Q: What is the target?

A: It is a dual specificity protein phosphatase 18-like protein from the fish family Nototheniidae, possibly just one domain of it. The site is mostly helical, with a few loop residues, and mixes hydrophobic and charged side chains.

Q: The target sequence is: MAVSQITPSLFLGGAEAALNAPLLSMKGVTLVVNATLSHAGPTLQGVEFVRIPVPDLPCARLGDHFDRVADRIHGNRAGSTLVHCVAGKSRSPALVMAYLMRYRAVTLRQAHRWVISR

The starting design, a 70-residue minibinder, is: QLSSEEKAKLQKELWEEFSEIEKSLSEDKKKSFEILKYNTMDLVKYFLKRGESEESIKEYAKEVIKDFLQ

In silico complex, binder last:
């Protein structure tokens, strides 16, 4: 599978995971945070898509979104959340680390270790 | 706690380190690395706001670079 499970209700992945409706359904995903400029997947009933308009370009300002995305992840009580970017290697791990530091009472070192262990 | 000057110096040093590595990369890796550079610097700013130490931030940056180069 093209996703990493970070918490029971939080998954990290690339664009392929966001396009995989059976996977989203199986994991109970109700919120998809898309850290790309492109459309990530089909319209699905019961799934909210939040696009963070961060281009796959050097001028992207991912940091402007850390707190807002962390708040959205924390506030999703309807089911699980997938956070993804194109490859799942830089933007989505960064957003997840920011969430962990904000809401899971961990340091930078702990958040990084958490994400890379999955 | 780092002063404003120390934070600016750390950010400049890390930017320069990433930029030097970028120059040594093949063309097919430069775009991906440049995106990593900008994303990492955004995280560094966030870590500094949260009061993370210079040492932990440098360690993170080095691991990100190491992972990219593997």
């Amino acid at each position: 599978m093209a996703v990493s499970q970070i918490t029971p209700s939080l998954f990290l992945g690339g664009a392929e995971a966001a396009l995989n409706a059976p996977l989203l359904s199986m994991k109970g995903v109700t919120l998809v945070v898309n850290a790309t400029l492109s459309h990530a997947g089909p319209t699905l009933q019961g799934v909210e898509f939040v696009r963070i308009p961060v281009p796959d370009l050097p001028c992207a300002r991912l940091g402007d979104h850390f707190d807002r995305v962390a708040d959205r992840i924390h506030g999703n009580r309807a089911g699980s959340t997938l956070v993804h970017c194109v490859a799942g290697k830089s933007r989505s791990p960064a957003l997840v680390m920011a969430y962990l530091m904000r809401y899971r009472a961990v340091t930078l070192r702990q958040a990084h270790r958490w994400v890379i262990s999955r | 706690q780092l002063s404003s000057e120390e934070k600016a110096k750390l950010q400049k040093e890390l930017w320069e380190e990433f930029s030097e590595i970028e120059k040594s990369l093949s063309e097919d890796k430069k775009k991906s690395f440049e995106i990593l550079k900008y994303n990492t610097m955004d995280l560094v700013k966030y870590f500094l706001k949260r009061g993370e130490s210079e040492e932990s931030i440098k360690e993170y940056a080095k691991e990100v670079i190491k992972d990219f180069l593997q």

How are its variants judged?

A: Each is compared with the parent sequence, meaning the best design so far. All structures and outcomes come from computation, not from experiment.

Q: Binder Y38, in helix 2, rests against target P58. Is Y38I positive, negative, or null for predicted affinity?

A: Null, most likely, so the parent sequence stays. Isoleucine still meets P58, which suggests that this contact needs no aromatic ring.

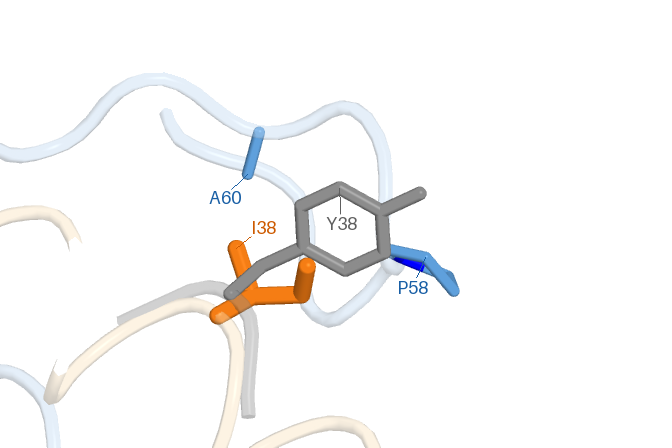
Y38I beside target P58 and A60, with the old side chain gray, the new one orange and target residues blue. Only one of the repeated predictions is pictured each time, with dashes for its possible hydrogen bonds; a bond that most other predictions lack is treated as absent in the text.

Q: Binder E34 also lies against target P58. Would E34S leave the binder binding any differently?

A: No, essentially no differently in the predictions, and it is not kept. Serine retains the P58 contact, so glutamate's length and charge seem dispensable.

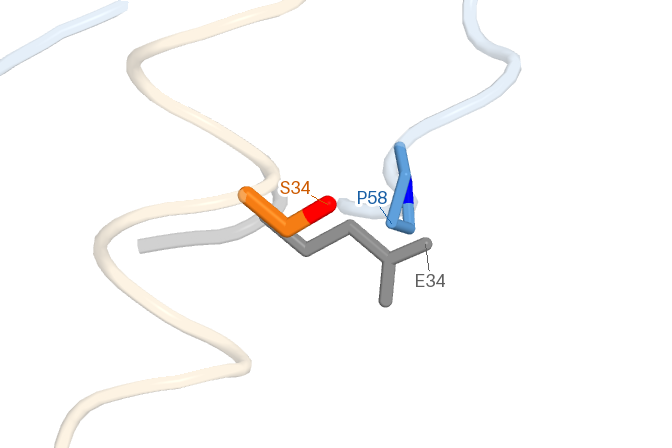
E34S next to target P58.

Q: Binder S32, in helix 2, has no steady target contact, while S56, in helix 3, grazes target L108 and R109. True or false: S32D+S56D would favor binding.

A: True, as modelled, and both mutations join the parent sequence. Binder D56 forms a salt bridge with target R109, while binder D32 still has no steady partner. The charge pair is the likelier cause, though neither mutation is tested alone.

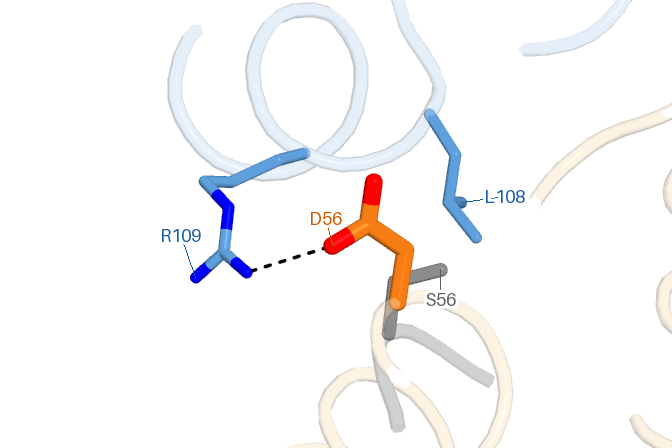
S56D with target L108 and R109.

Q: Binder Y46, in helix 2, touches target F66, D67 and A98, and hydrogen-bonds to that aspartate. What outcome would you anticipate from Y46W?

A: A predicted improvement, which is carried forward. Tryptophan keeps those interactions and reaches target M101, while binder N39 gains contact with target L62. The larger ring probably covers more hydrophobic surface while still offering a hydrogen-bond donor.

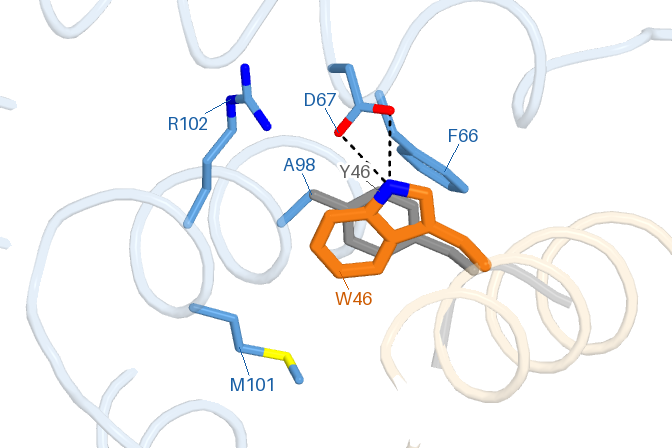
Y46W among target F66, D67, A98, M101 and R102.

Q: Neighboring binder F47 sits against target M101 and L108. How would you rate F47N for predicted affinity?

A: Null, most likely, so F47 stays. Asparagine touches the same pair. Elsewhere, binder N39 loses target L62 and S90, while binder E63 gains a salt bridge to target R109, so gains and losses may cancel.

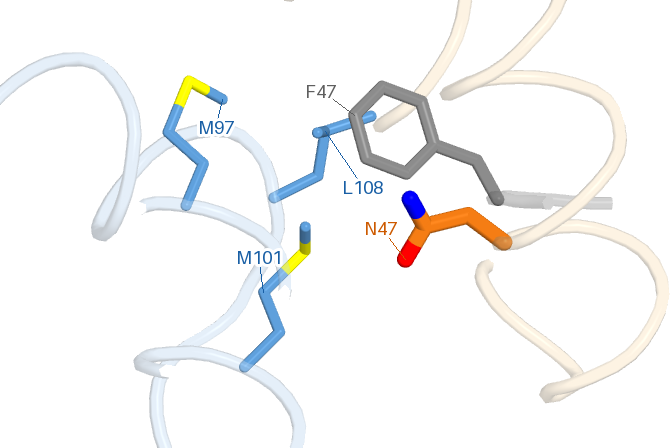
F47N near target M97, M101 and L108.

Q: Binder I35, in helix 2, touches target D56 and L57, and binder W46 covers target F66, D67, A98 and M101. Would I35E+W46F change binding?

A: No, essentially no change is predicted, and neither is kept. Binder E35 forms a salt bridge with target R91 but sits near the like-charged target D56. Binder F46 loses target D67, hydrogen bond included. The two effects may offset each other.

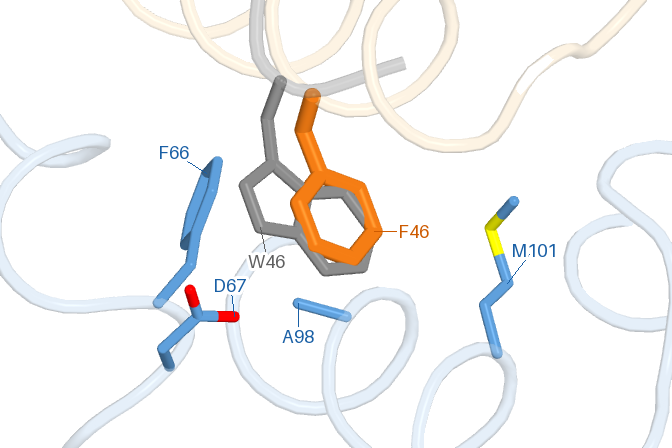
W46F with target F66, D67, A98 and M101.

Q: Binder Y60, in helix 3, contacts target M97, L108 and H112. True or false: Y60F would favor binding.

A: False; predicted binding is unaffected, and the parent sequence stands. Phenylalanine meets the same residues, so the hydroxyl appears to add little.

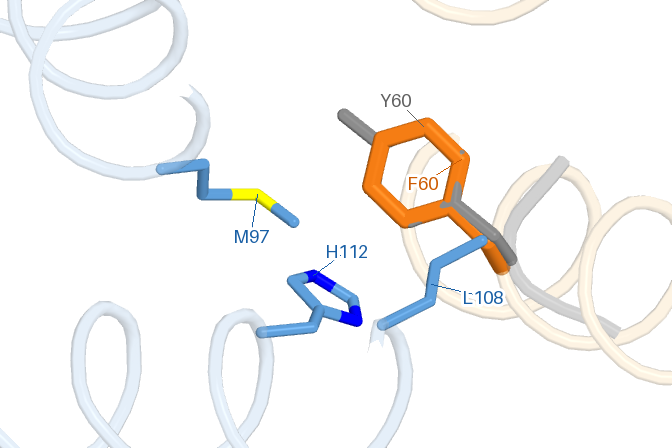
Y60F beside target M97, L108 and H112.

Q: Back at binder I35, which leans on target D56 and L57, what would you anticipate from I35D?

A: An improvement in computed binding, so D35 is adopted. It only brushes target S90, and binder D42 loses a hydrogen bond to the backbone of target G63. These contacts don't explain the gain.

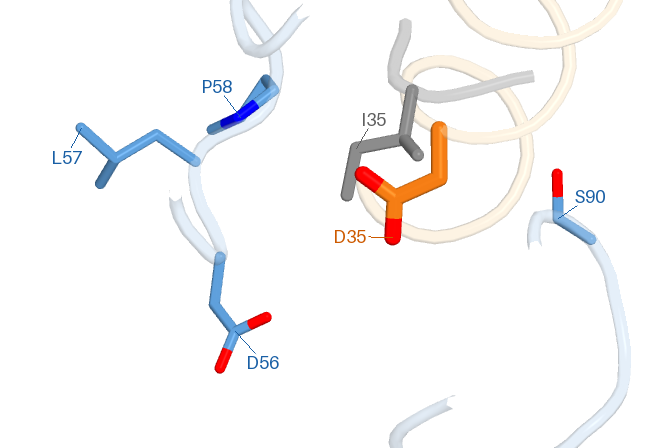
I35D near target D56, L57, P58 and S90.

Q: Binder E52, in the loop between helices 2 and 3, lies against target M101 and L108. Is E52M positive, negative, or null?

A: Strongly negative for predicted affinity, so E52 stays. Methionine keeps only M101. Binder R50 also stops nestling against M101 and nears the like-charged target R102, and binder D56 loses its bridge to target R109. Glutamate may help position these neighbors.

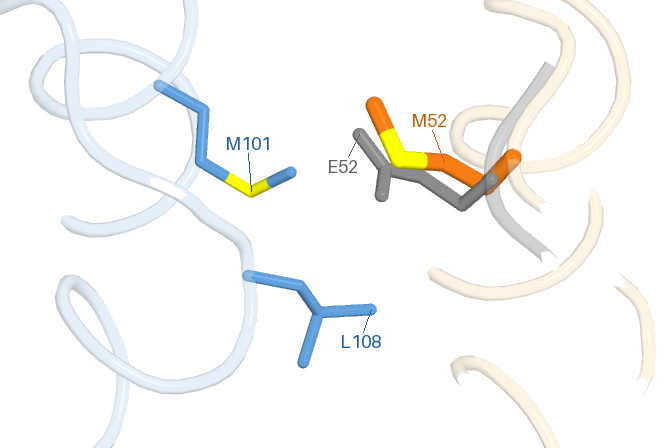
E52M with target M101 and L108.

Q: Binder R50, in helix 2, lies along target M101 and hydrogen-bonds to its backbone. Would R50K bind any differently?

A: Yes, more weakly in the predictions, and it is dropped. Lysine trades M101 for a salt bridge with target D67, but sits near target R102. Repulsion there may outweigh the new pairing.

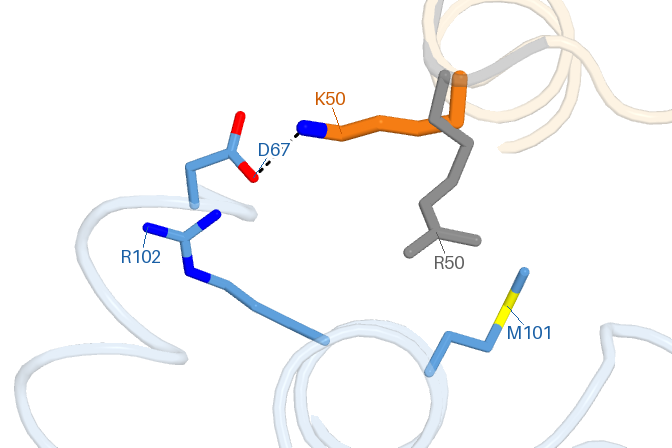
R50K among target D67, M101 and R102.

Q: True or false: R50L, replacing that same binder arginine at target M101, would favor binding.

A: False; it is predicted to disfavor binding greatly, so R50 remains. Leucine hardly reaches M101, and its side chain cannot hydrogen-bond. A purely hydrophobic group probably suits this charged neighborhood poorly. Binder W46 also loses its packing against target D67.

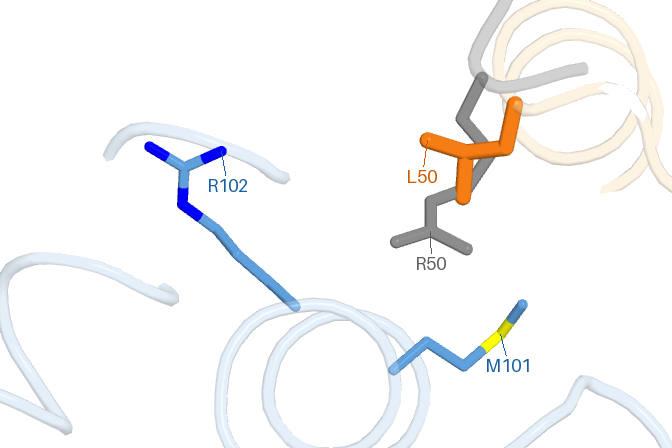
R50L beside target M101 and R102.

Q: Binder Y38 now touches target P58 and C59, and binder R50 still holds target M101. What would you expect from Y38H+R50Q?

A: Essentially no change in predicted binding, and neither is kept. Histidine retains P58, while glutamine leaves M101 and just skims target D67. Losing the M101 hydrogen bond is therefore not always costly. A neutral polar residue may be tolerated at binder position 50, unless H38 is compensating.

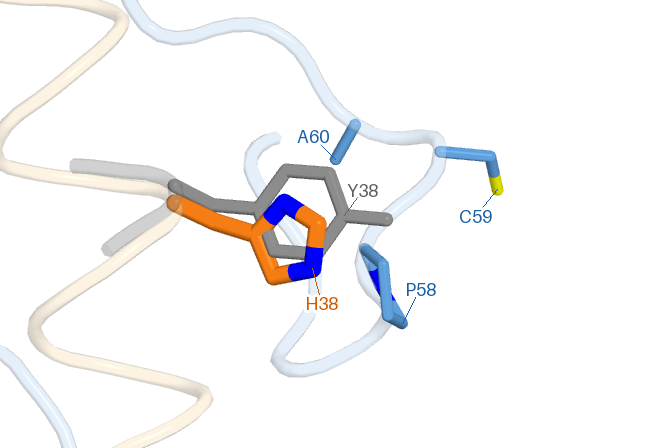
Y38H with target P58, C59 and A60.

Q: Binder E34 touches target P58. Binder D42, also in helix 2, pairs with target R61, hydrogen-bonds to the L62 backbone and touches G63. How would you rate E34M+D42W?

A: Negative by a large predicted margin, so both are discarded. Methionine keeps P58. Tryptophan spreads over target A60 through G63 and bonds to the A60 backbone, but loses the salt bridge. Its bulk may fit poorly despite the added contacts, though E34M could share the blame.

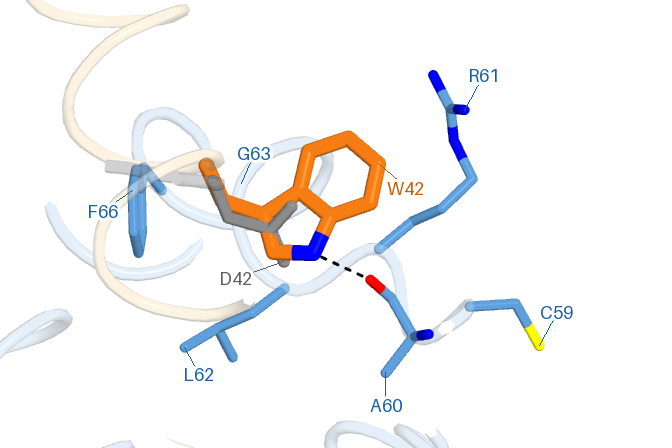
D42W against target C59, A60, R61, L62, G63 and F66.

Q: In helix 3, binder Y60 meets target M97, L108 and H112, and binder D67 grazes target H112 and I116. Would Y60F+D67H bind any differently?

A: Yes, more strongly as modelled, and both enter the parent sequence. Binder F60 keeps the same partners, and binder H67 settles against target I116. Since Y60F alone is neutral in an earlier parent sequence, the histidine probably supplies the gain.

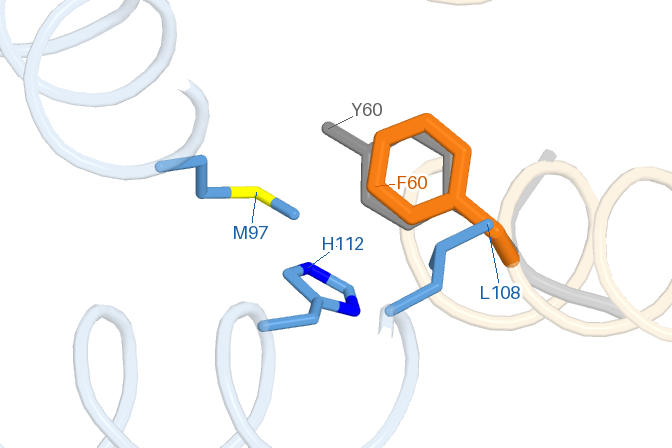
Y60F with target M97, L108 and H112.

Q: Binder I57, in helix 3, makes only glancing contact with target L108. True or false: I57L would favor binding.

A: False; predicted binding is far weaker, so I57 stays. Leucine's contact is just as slight, but binder W46 and R50 lose packing against target M101, and binder E52 loses target L108. Isoleucine's shape may help set how the binder's helices sit together.

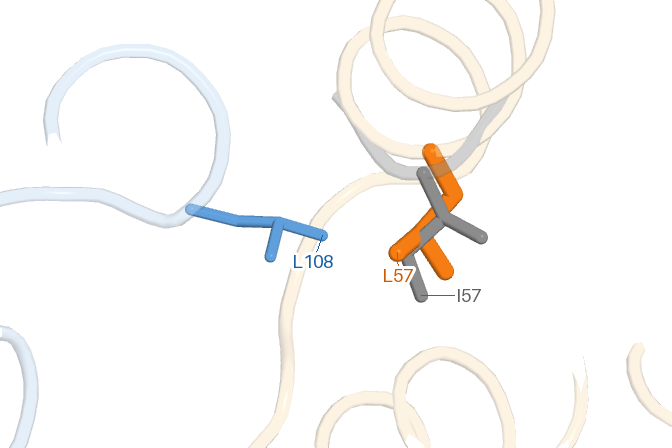
I57L near target L108.

Q: In helix 2, binder N39 touches target L62 and hydrogen-bonds to S90. Binder D42 pairs with target R61, bonds to the L62 backbone and touches L62, G63 and F66. What would you anticipate from N39V+D42S?

A: A predicted improvement, and both are kept. Valine fits against target L62, S90 and R91. Serine bonds to the backbone of target C59 and retains F66, while binder D35 gains a hydrogen bond to target S90. Compact side chains may seat the helix better, though neither mutation is isolated.

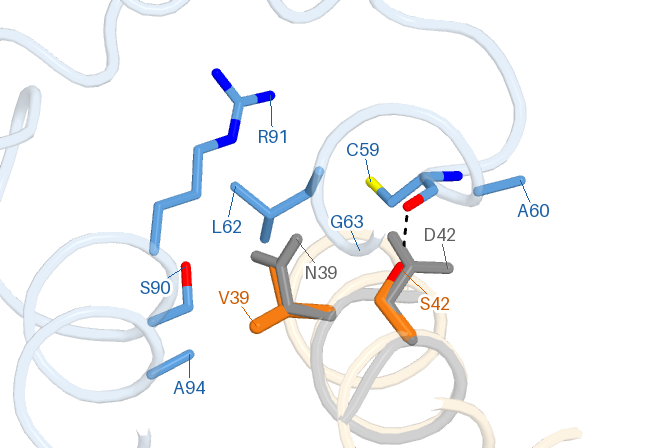
N39V+D42S among target C59, A60, L62, G63, S90, R91 and A94.

Q: Which design comes out best overall?

A: The one carrying S32D+I35D+N39V+D42S+Y46W+S56D+Y60F+D67H. It is predicted to bind far better than the starting design, with a confidently modelled interface.

Its sequence is: QLSSEEKAKLQKELWEEFSEIEKSLSEDKKKDFEDLKYVTMSLVKWFLKRGESEEDIKEFAKEVIKHFLQ

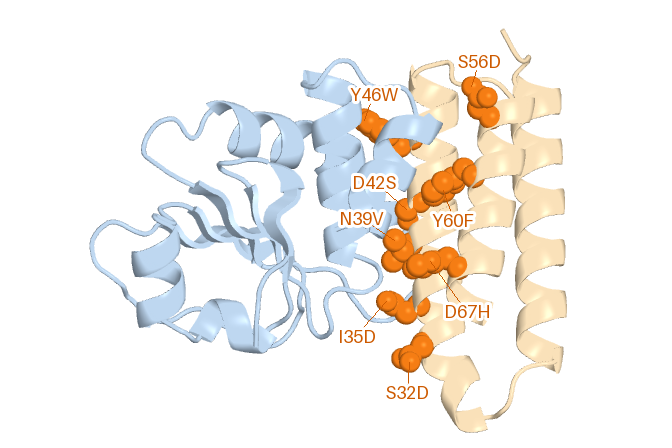
The whole final complex, with the target pale blue, the binder pale orange and side chains that differ from the start as orange spheres.

Q: What does this target want from a binder?

A: The predictions favor a hydrophobic center. Binder L43 and W46 cover target F66, A94, A98 and M101, with the tryptophan also hydrogen-bonding to target D67. An aromatic ring at binder position 60 meets target M97, L108 and H112, and histidine at binder position 67 extends the interface to target I116.

Near the target's loops, they favor compact binder residues: valine at 39 together with serine at 42, and aspartate at 35, which in the final model engages target S90 and R91. Acidic residues on helix 3 appear to suit target R109, whose final partner is binder E59. Binder positions 34, 38 and 47 tolerate at least some substitution.

The predictions also favor keeping binder E52 and I57, with arginine or possibly glutamine at 50. They argue against lysine or leucine at 50, methionine at 52, leucine at 57 and probably a bulky residue at 42.